Side chains at the interface of an antibody and a release factor domain

The target is a prokaryotic-type class I peptide chain release factor domain-containing protein from Rhabditida, an order of nematodes. The sequence used here may be just one domain of it.

Target sequence: MILKWAMFRRTFATPKQKLKGYKFPEVKKDDCEQKYISGWGPGGQKVNTAQNAVQLTHRPTGTVVKVHESRLLPKNIEIAFDRMKFVLDRQINGENCYEEQLKRLQQAKEVKANKKRDQARREKEVFKKELEEKNIEE

The site combines helix, strand and loop, and the binder is an antibody Fv.

Starting design: VH: QVQLVQSGAEVKKPGASVKVSCKAFGYTFTSHAMHWVRQAPGQGLEWVGWIRPNSGATNYAQKFQGRVTMTRDTSISTAYMELSRLRSDDTAVYYCARNKFKRRIDNAFDYWGQGTMVTVSS VL: DIQMTQSPSSVSASVGDRVTIACRASQSVSSYFNWYQQRPGKAPQLLIYAISNLQSGVPSRFSGSGSGTDFTLTINSLQPEDFATYYCQQGYDIPYTFGGGTKLEIK

The two are predicted to dock like this:
């Protein structure tokens, strides 16, 4: 039996590549209020005077995002605007938002990969049995 | 053609609750935010809050926070607004109004229901 | 809250007249500014969105202008069906607020 994998030229776009044209809601900087707040760390004291956490409010929707993932304020601002984009996308689009579409594509890819591995395993076992039967006859 | 049809007039006593419905026709209900706006007799317009029917997300004017609940049933394209602990100054016509834009976050209201008069009196 | 102040509160005019209605916001509302018409006993209807864009089906005699905090609705060649109350509205920040209204009456 000849395997036909080589006859099928597949462009294996990743789930993210399949969503390349996705349009997120626009988050305008001028529509947002930035408030810099203190974070709390272990020990509680001197970290608390650093205003490197960000509260971002999107005024037209009233949506608020808080970020304290980096010690650097500019990085937390970048994260806050990115996160706001995803939060608004989910509010507007629900099950059709980017994150849910990505999740479904990743799940579908996993299902196909599992079927491929199971088929390859079965074909390998058939081949091994045929080889064993041939050796017994000799 | 887009149409929003609201439930009928209600008369309530102070302390009671009211739930107004708004059924959408002629467009994809889950694609547009739904706003609620009220108008007391002889007065202007006051925004109450919005619901995004697709996600169920809501946002209420601070004045109504804790007394208003907005919900929807996407299977029948219907939005609801419930206002509790009614007072005489809640007497108004309550409108549902569709946000004009699907993805743009502009808060213009292009289609309005006919209004539901809610009267709160002893 | 952003206060929206309309002037005048009422205006008396004749068919064919040109009428202007002003609205001032207490702070900038960017382009999130709209005009509505409300006829007696009816729900409001969107006239103009994003300062100057006519809603579908609105006659070209209506126009909007302004920026930031100061906005104007203009009705050229007033028609009998234009006698109504007009409201400005900002959609920039919650709570979204309306002006107090301008009642346009026939002379």

Numbering runs sequentially along each chain. Binder residues carry a VH or VL label, and all others belong to the target. The structures and binding changes described here are computed predictions, not laboratory observations.

At the start, the VH loops meet the target around Thr61 and from Gln91 to Asn93, and also reach Lys23. The VL loops face Asp30, Asp31 and Arg59, and both chains touch Pro60. Each trial edits the running best, beginning with the starting design.

VH Lys102 to Gly, in CDR-H3, is predicted to improve binding greatly. The contacts don't explain why: lysine and glycine both only graze target Ile92, while VH Ala57 and VL Tyr96 lose their packing against Gln91 and Pro60, respectively. Glycine may let the loop adopt a more comfortable shape, or relieve crowding in a run of positive charges. The edit is carried forward.

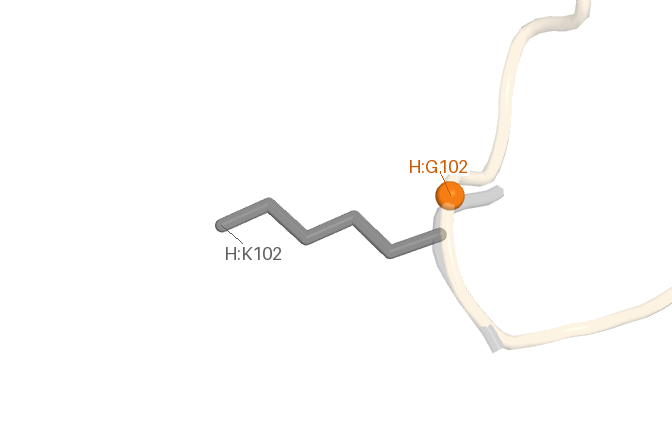
VH Lys102 to Gly, with the old side chain gray and the new residue orange; target residues, blue in the close-ups, are too distant to appear here. Each close-up shows one of several predicted models, with close polar atoms joined by dashes; only those that persist from model to model count as bonds in the text.

Next is VL Asp93 to Trp, in CDR-L3, versus the running best: they are predicted to bind about the same. Aspartate forms a salt bridge with target Arg59, whereas tryptophan lies against Arg59 and Glu33. The broader contact may offset the lost charge pair. Aspartate stays.

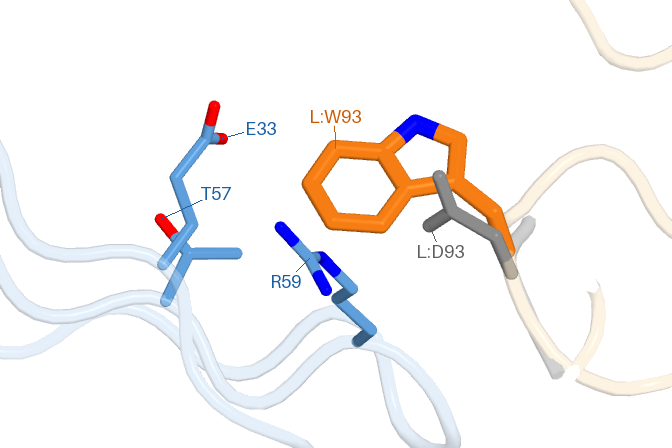
VL Asp93 to Trp, with target Glu33, Thr57 and Arg59.

Think of VH Ser55 to Gln, in CDR-H2, as a large downgrade to predicted binding. Serine nestles against target Gln91 and hydrogen bonds to its backbone. The glutamine variant cannot be placed reliably on the target, so its contacts are unknown, but a longer side chain plausibly overshoots such a close partner. Serine is kept.

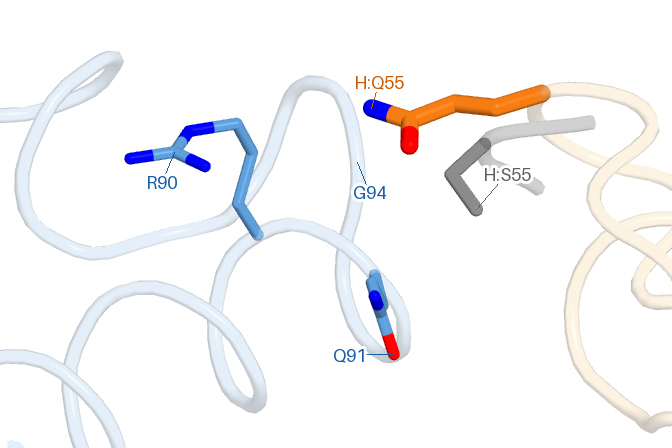
VH Ser55 to Gln, beside target Arg90, Gln91 and Gly94.

VH Arg52 to Gln, in the same loop, is expected to impair binding severely. Arginine lies along target Gln91 and Ile92 and hydrogen bonds to Gln91. No dependable binding arrangement emerges for the variant. Glutamine, shorter and still polar, may offer too little packing surface, and arginine remains.

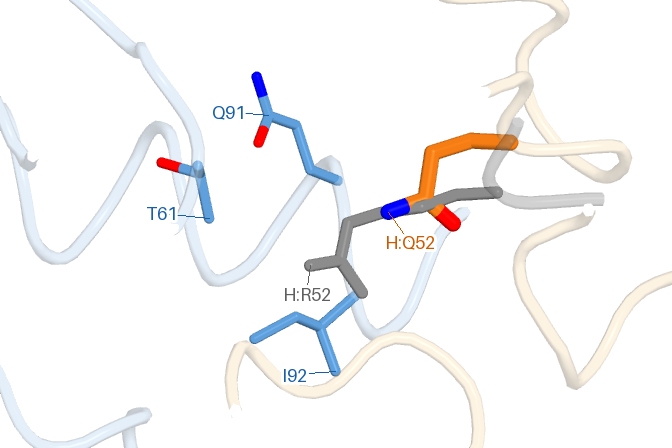
VH Arg52 to Gln, with target Thr61, Gln91 and Ile92.

Now the VL Tyr92 to His variant, in CDR-L3, versus the running best: modelled binding is about level. Tyrosine hydrogen bonds to the backbone of target Asp30 and touches Asp31 and Arg59. Histidine keeps only the Arg59 contact, which suggests the others add little. The edit is set aside.

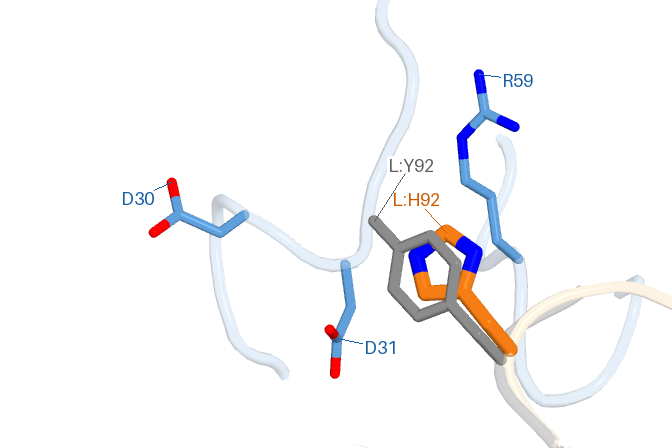
VL Tyr92 to His, near target Asp30, Asp31 and Arg59.

Think of VL Ser30 to Arg, in CDR-L1, as a predicted upgrade to binding. Serine has no consistent contact with the target. Arginine reaches far enough to rest on Asp30 and form salt bridges with Asp30 and Asp31. Matching this acidic patch with a positive charge probably explains the gain, which comes even as VH Trp50 loses contact with Thr61. This variant becomes the running best.

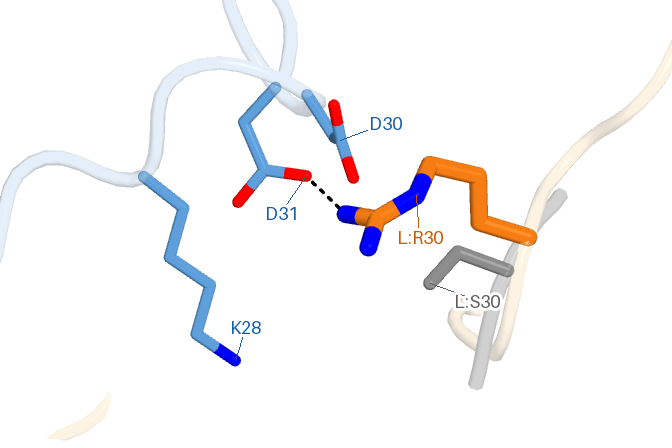
VL Ser30 to Arg, with target Lys28, Asp30 and Asp31.

VH Trp50 to His, in CDR-H2, is predicted to impair binding sharply. In the running best, tryptophan leans on target Gln91. With histidine, the antibody's placement is uncertain. The smaller, more polar ring may fail to fill the space or to support the neighboring loops, and tryptophan stays.

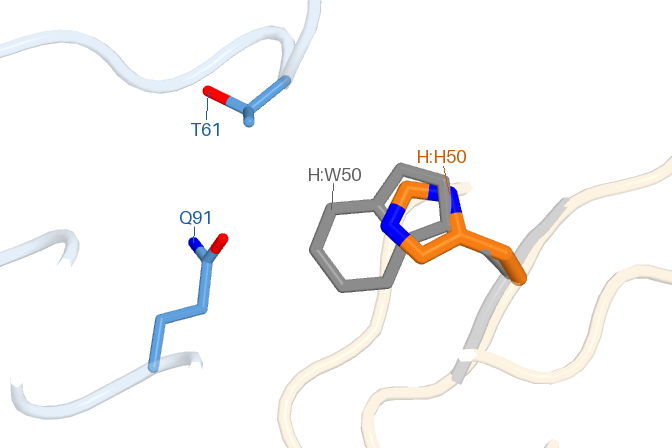
VH Trp50 to His, overlaid on the earlier design's pose, with target Thr61 and Gln91.

So, VL Arg30 to Glu versus the running best: the variant is computed to bind far more weakly. Arginine pairs with target Asp30 and Asp31, while the glutamate variant yields no trustworthy complex. Repulsion is the likely cause, since the edit would point an acid at an acidic patch. Arginine is retained.

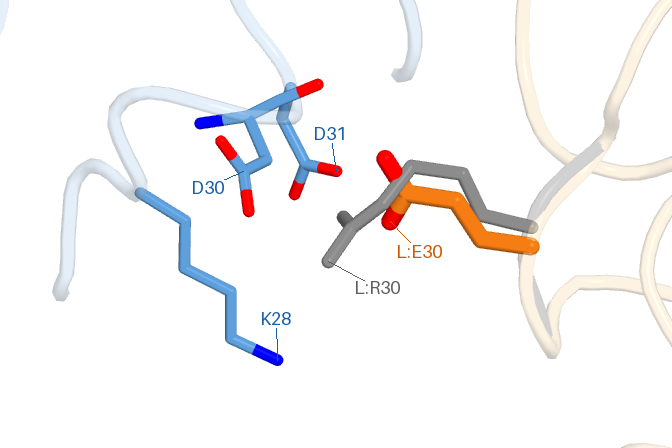
VL Arg30 to Glu, overlaid on the earlier design's pose, with target Lys28, Asp30 and Asp31.

Think of VH Arg52 to Ile as a downgrade to modelled binding. Isoleucine still sits against target Gln91 and Ile92 but cannot make arginine's hydrogen bond to Gln91. Nearby, VH Trp50 shifts from Gln91 to Thr61, and VH Asn54 gains a hydrogen bond to the Ile92 backbone. A short, branched side chain may cover this surface less well than a long one. The running best is unchanged.

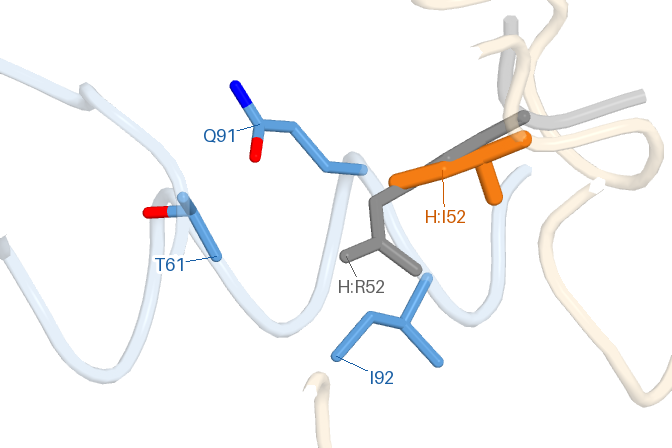
VH Arg52 to Ile, beside target Thr61, Gln91 and Ile92.

VH Ile105 to Phe, in CDR-H3, is expected to improve binding. Isoleucine touches target Pro60, Thr61 and Ile92. Phenylalanine gives up Pro60, keeps the others, and extends to Pro25, His58 and Leu88, so the ring seems to fill a largely hydrophobic pocket more completely.

The neighbors adjust too. VH Trp50 moves from Gln91 to Thr61, VH Asn54 hydrogen bonds to the Ile92 backbone, VL Tyr96 settles back against Pro60, and VH Arg52 loses its hydrogen bond to Gln91. Phenylalanine is carried forward.

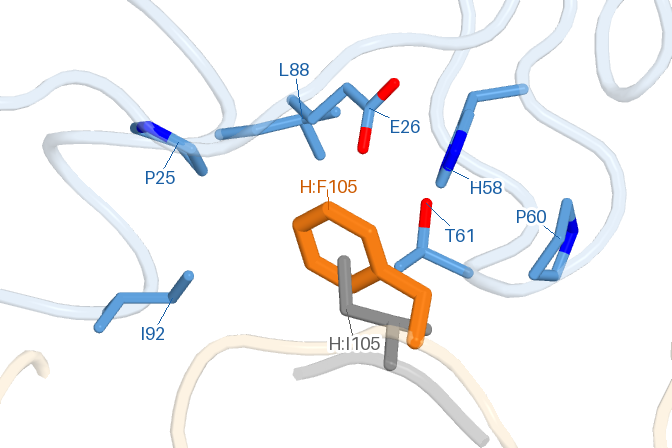
VH Ile105 to Phe, among target Pro25, His58, Pro60, Thr61, Leu88 and Ile92.

Set VL Arg30 to His against the running best, and predicted binding is about the same. Arginine's salt bridges to target Asp30 and Asp31 disappear, and histidine only brushes Asp30. The contacts don't explain the tie, which cautions against treating those bridges as essential. Arginine stays.

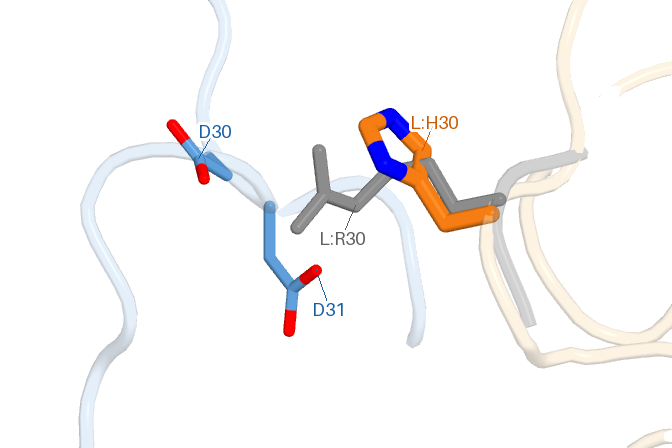
VL Arg30 to His, with target Asp30 and Asp31.

Think of VH Arg103 to Tyr, in CDR-H3, as a major predicted downgrade. Arginine hydrogen bonds to the backbone of target Lys23, and the tyrosine variant's position is too uncertain to assign contacts. A rigid, neutral ring may be unable to reproduce arginine's flexible reach or its attraction to a backbone carbonyl. The edit is dropped.

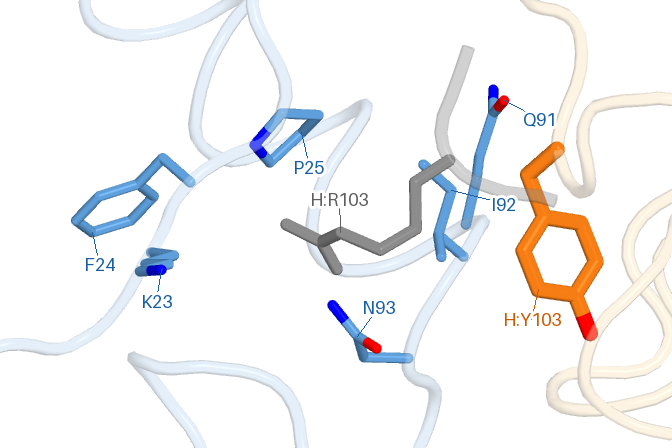
VH Arg103 to Tyr, overlaid on the earlier design's pose, with target Lys23 to Pro25 and Gln91 to Asn93.

VL Tyr92 to Trp makes little difference to predicted binding. Tryptophan loses the hydrogen bond to the target's Asp30 backbone, keeps contact with Arg59 and spreads onto Asp31 and Pro60. Elsewhere, VH Arg52 regains its bond to Gln91, while VL Arg30 and VL Ile94 lose packing against Asp30 and Thr61, respectively. These changes may cancel out, and tyrosine remains.

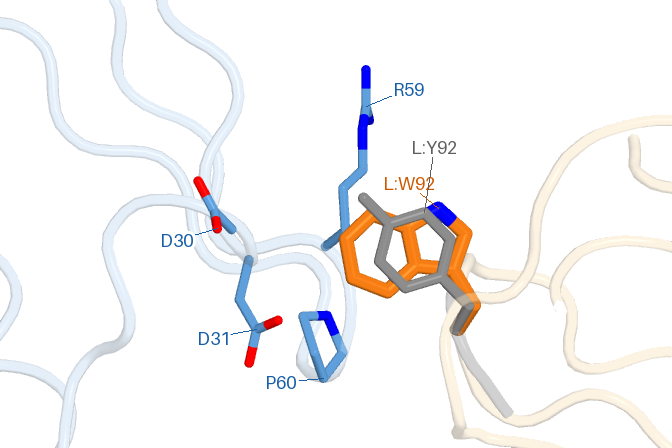
VL Tyr92 to Trp, with target Asp30, Asp31, Arg59 and Pro60.

So, VH Arg52 to Tyr versus the running best: they are expected to bind about equally. Both side chains rest on target Gln91 and Ile92, and in the variant VH Arg103 adds packing against Lys23. Glutamine and isoleucine fare worse here, albeit in earlier designs, so size and reach seem to matter more than charge. Arginine is kept.

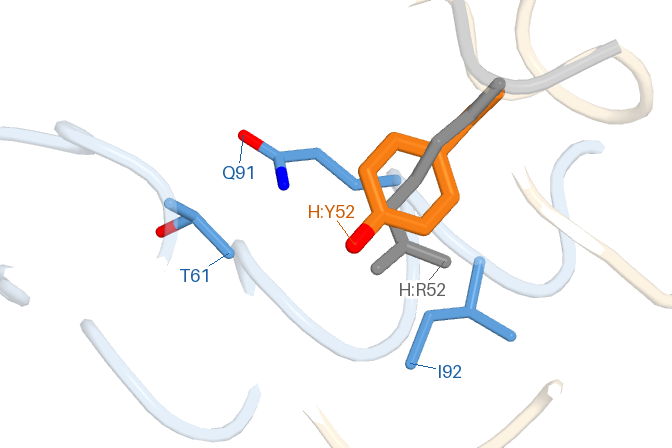
VH Arg52 to Tyr, near target Thr61, Gln91 and Ile92.

Think of VL Asp93 to Glu as a neutral edit for computed binding. Glutamate preserves the salt bridge with target Arg59 but not aspartate's packing against it, and VL Tyr92 gains a hydrogen bond to the same arginine. The longer acid appears to do much the same job, and aspartate stays.

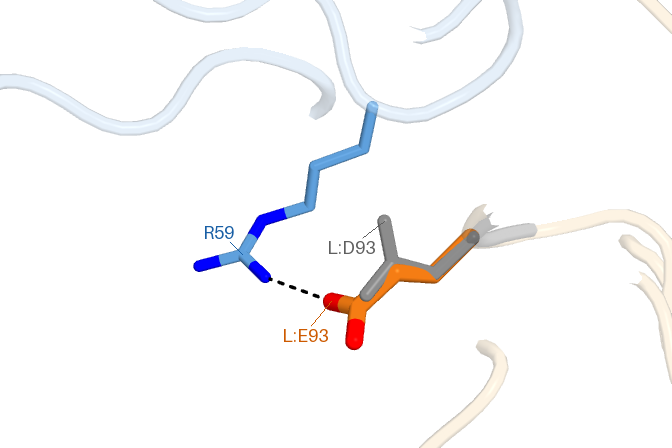
VL Asp93 to Glu, beside target Arg59.

VL Tyr92 to Arg is predicted to leave binding about where it is. Like tyrosine, arginine hydrogen bonds to the target's Asp30 backbone and lies against Arg59. It also brings like charges together, a cost perhaps balanced by a new hydrogen bond from VL Gln27 to Arg59. The edit is not adopted.

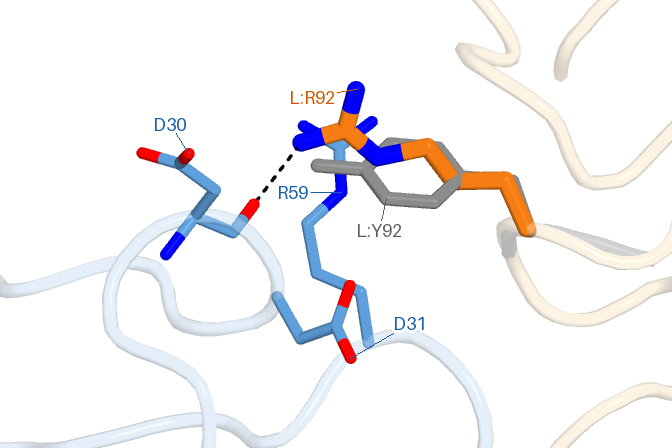
VL Tyr92 to Arg, with target Asp30, Asp31 and Arg59.

The best design overall combines VH Lys102 to Gly, VL Ser30 to Arg and VH Ile105 to Phe. Its predicted binding ranks far above the starting design's, with moderate confidence in the modelled interface.

Final design: VH: QVQLVQSGAEVKKPGASVKVSCKAFGYTFTSHAMHWVRQAPGQGLEWVGWIRPNSGATNYAQKFQGRVTMTRDTSISTAYMELSRLRSDDTAVYYCARNKFGRRFDNAFDYWGQGTMVTVSS VL: DIQMTQSPSSVSASVGDRVTIACRASQSVRSYFNWYQQRPGKAPQLLIYAISNLQSGVPSRFSGSGSGTDFTLTINSLQPEDFATYYCQQGYDIPYTFGGGTKLEIK

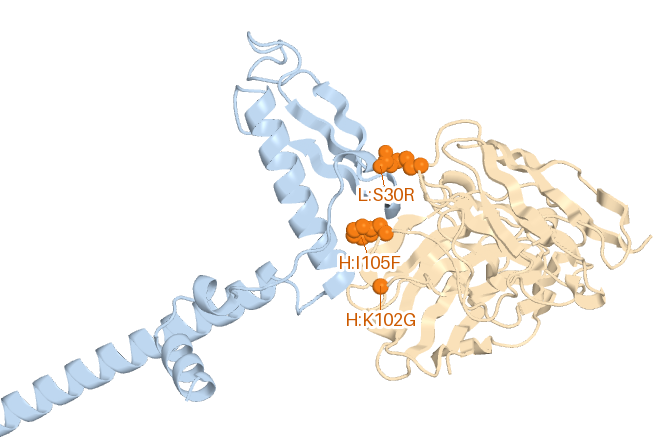
The final complex, with the target pale blue, the binder pale orange and the side chains that differ from the start as orange spheres.

For this target, the predictions favor an aromatic ring at VH 105, in the pocket lined by Pro25, His58, Thr61, Leu88 and Ile92. In the same loop, they prefer glycine to lysine at VH 102, and arginine at VH 103 to reach the Lys23 backbone. Around Thr61, Gln91 and Ile92, they favor tryptophan at VH 50, a large side chain such as arginine or tyrosine at VH 52, and a small hydrogen bonding serine at VH 55. Opposite Asp30 and Asp31, arginine suits VL 30, with histidine about as good. VL 92 and VL 93, beside Arg59, tolerate every replacement tried without a clear gain.

The predictions argue against an acid at VL 30, histidine at VH 50, glutamine or isoleucine at VH 52, the longer glutamine at VH 55, and tyrosine at VH 103.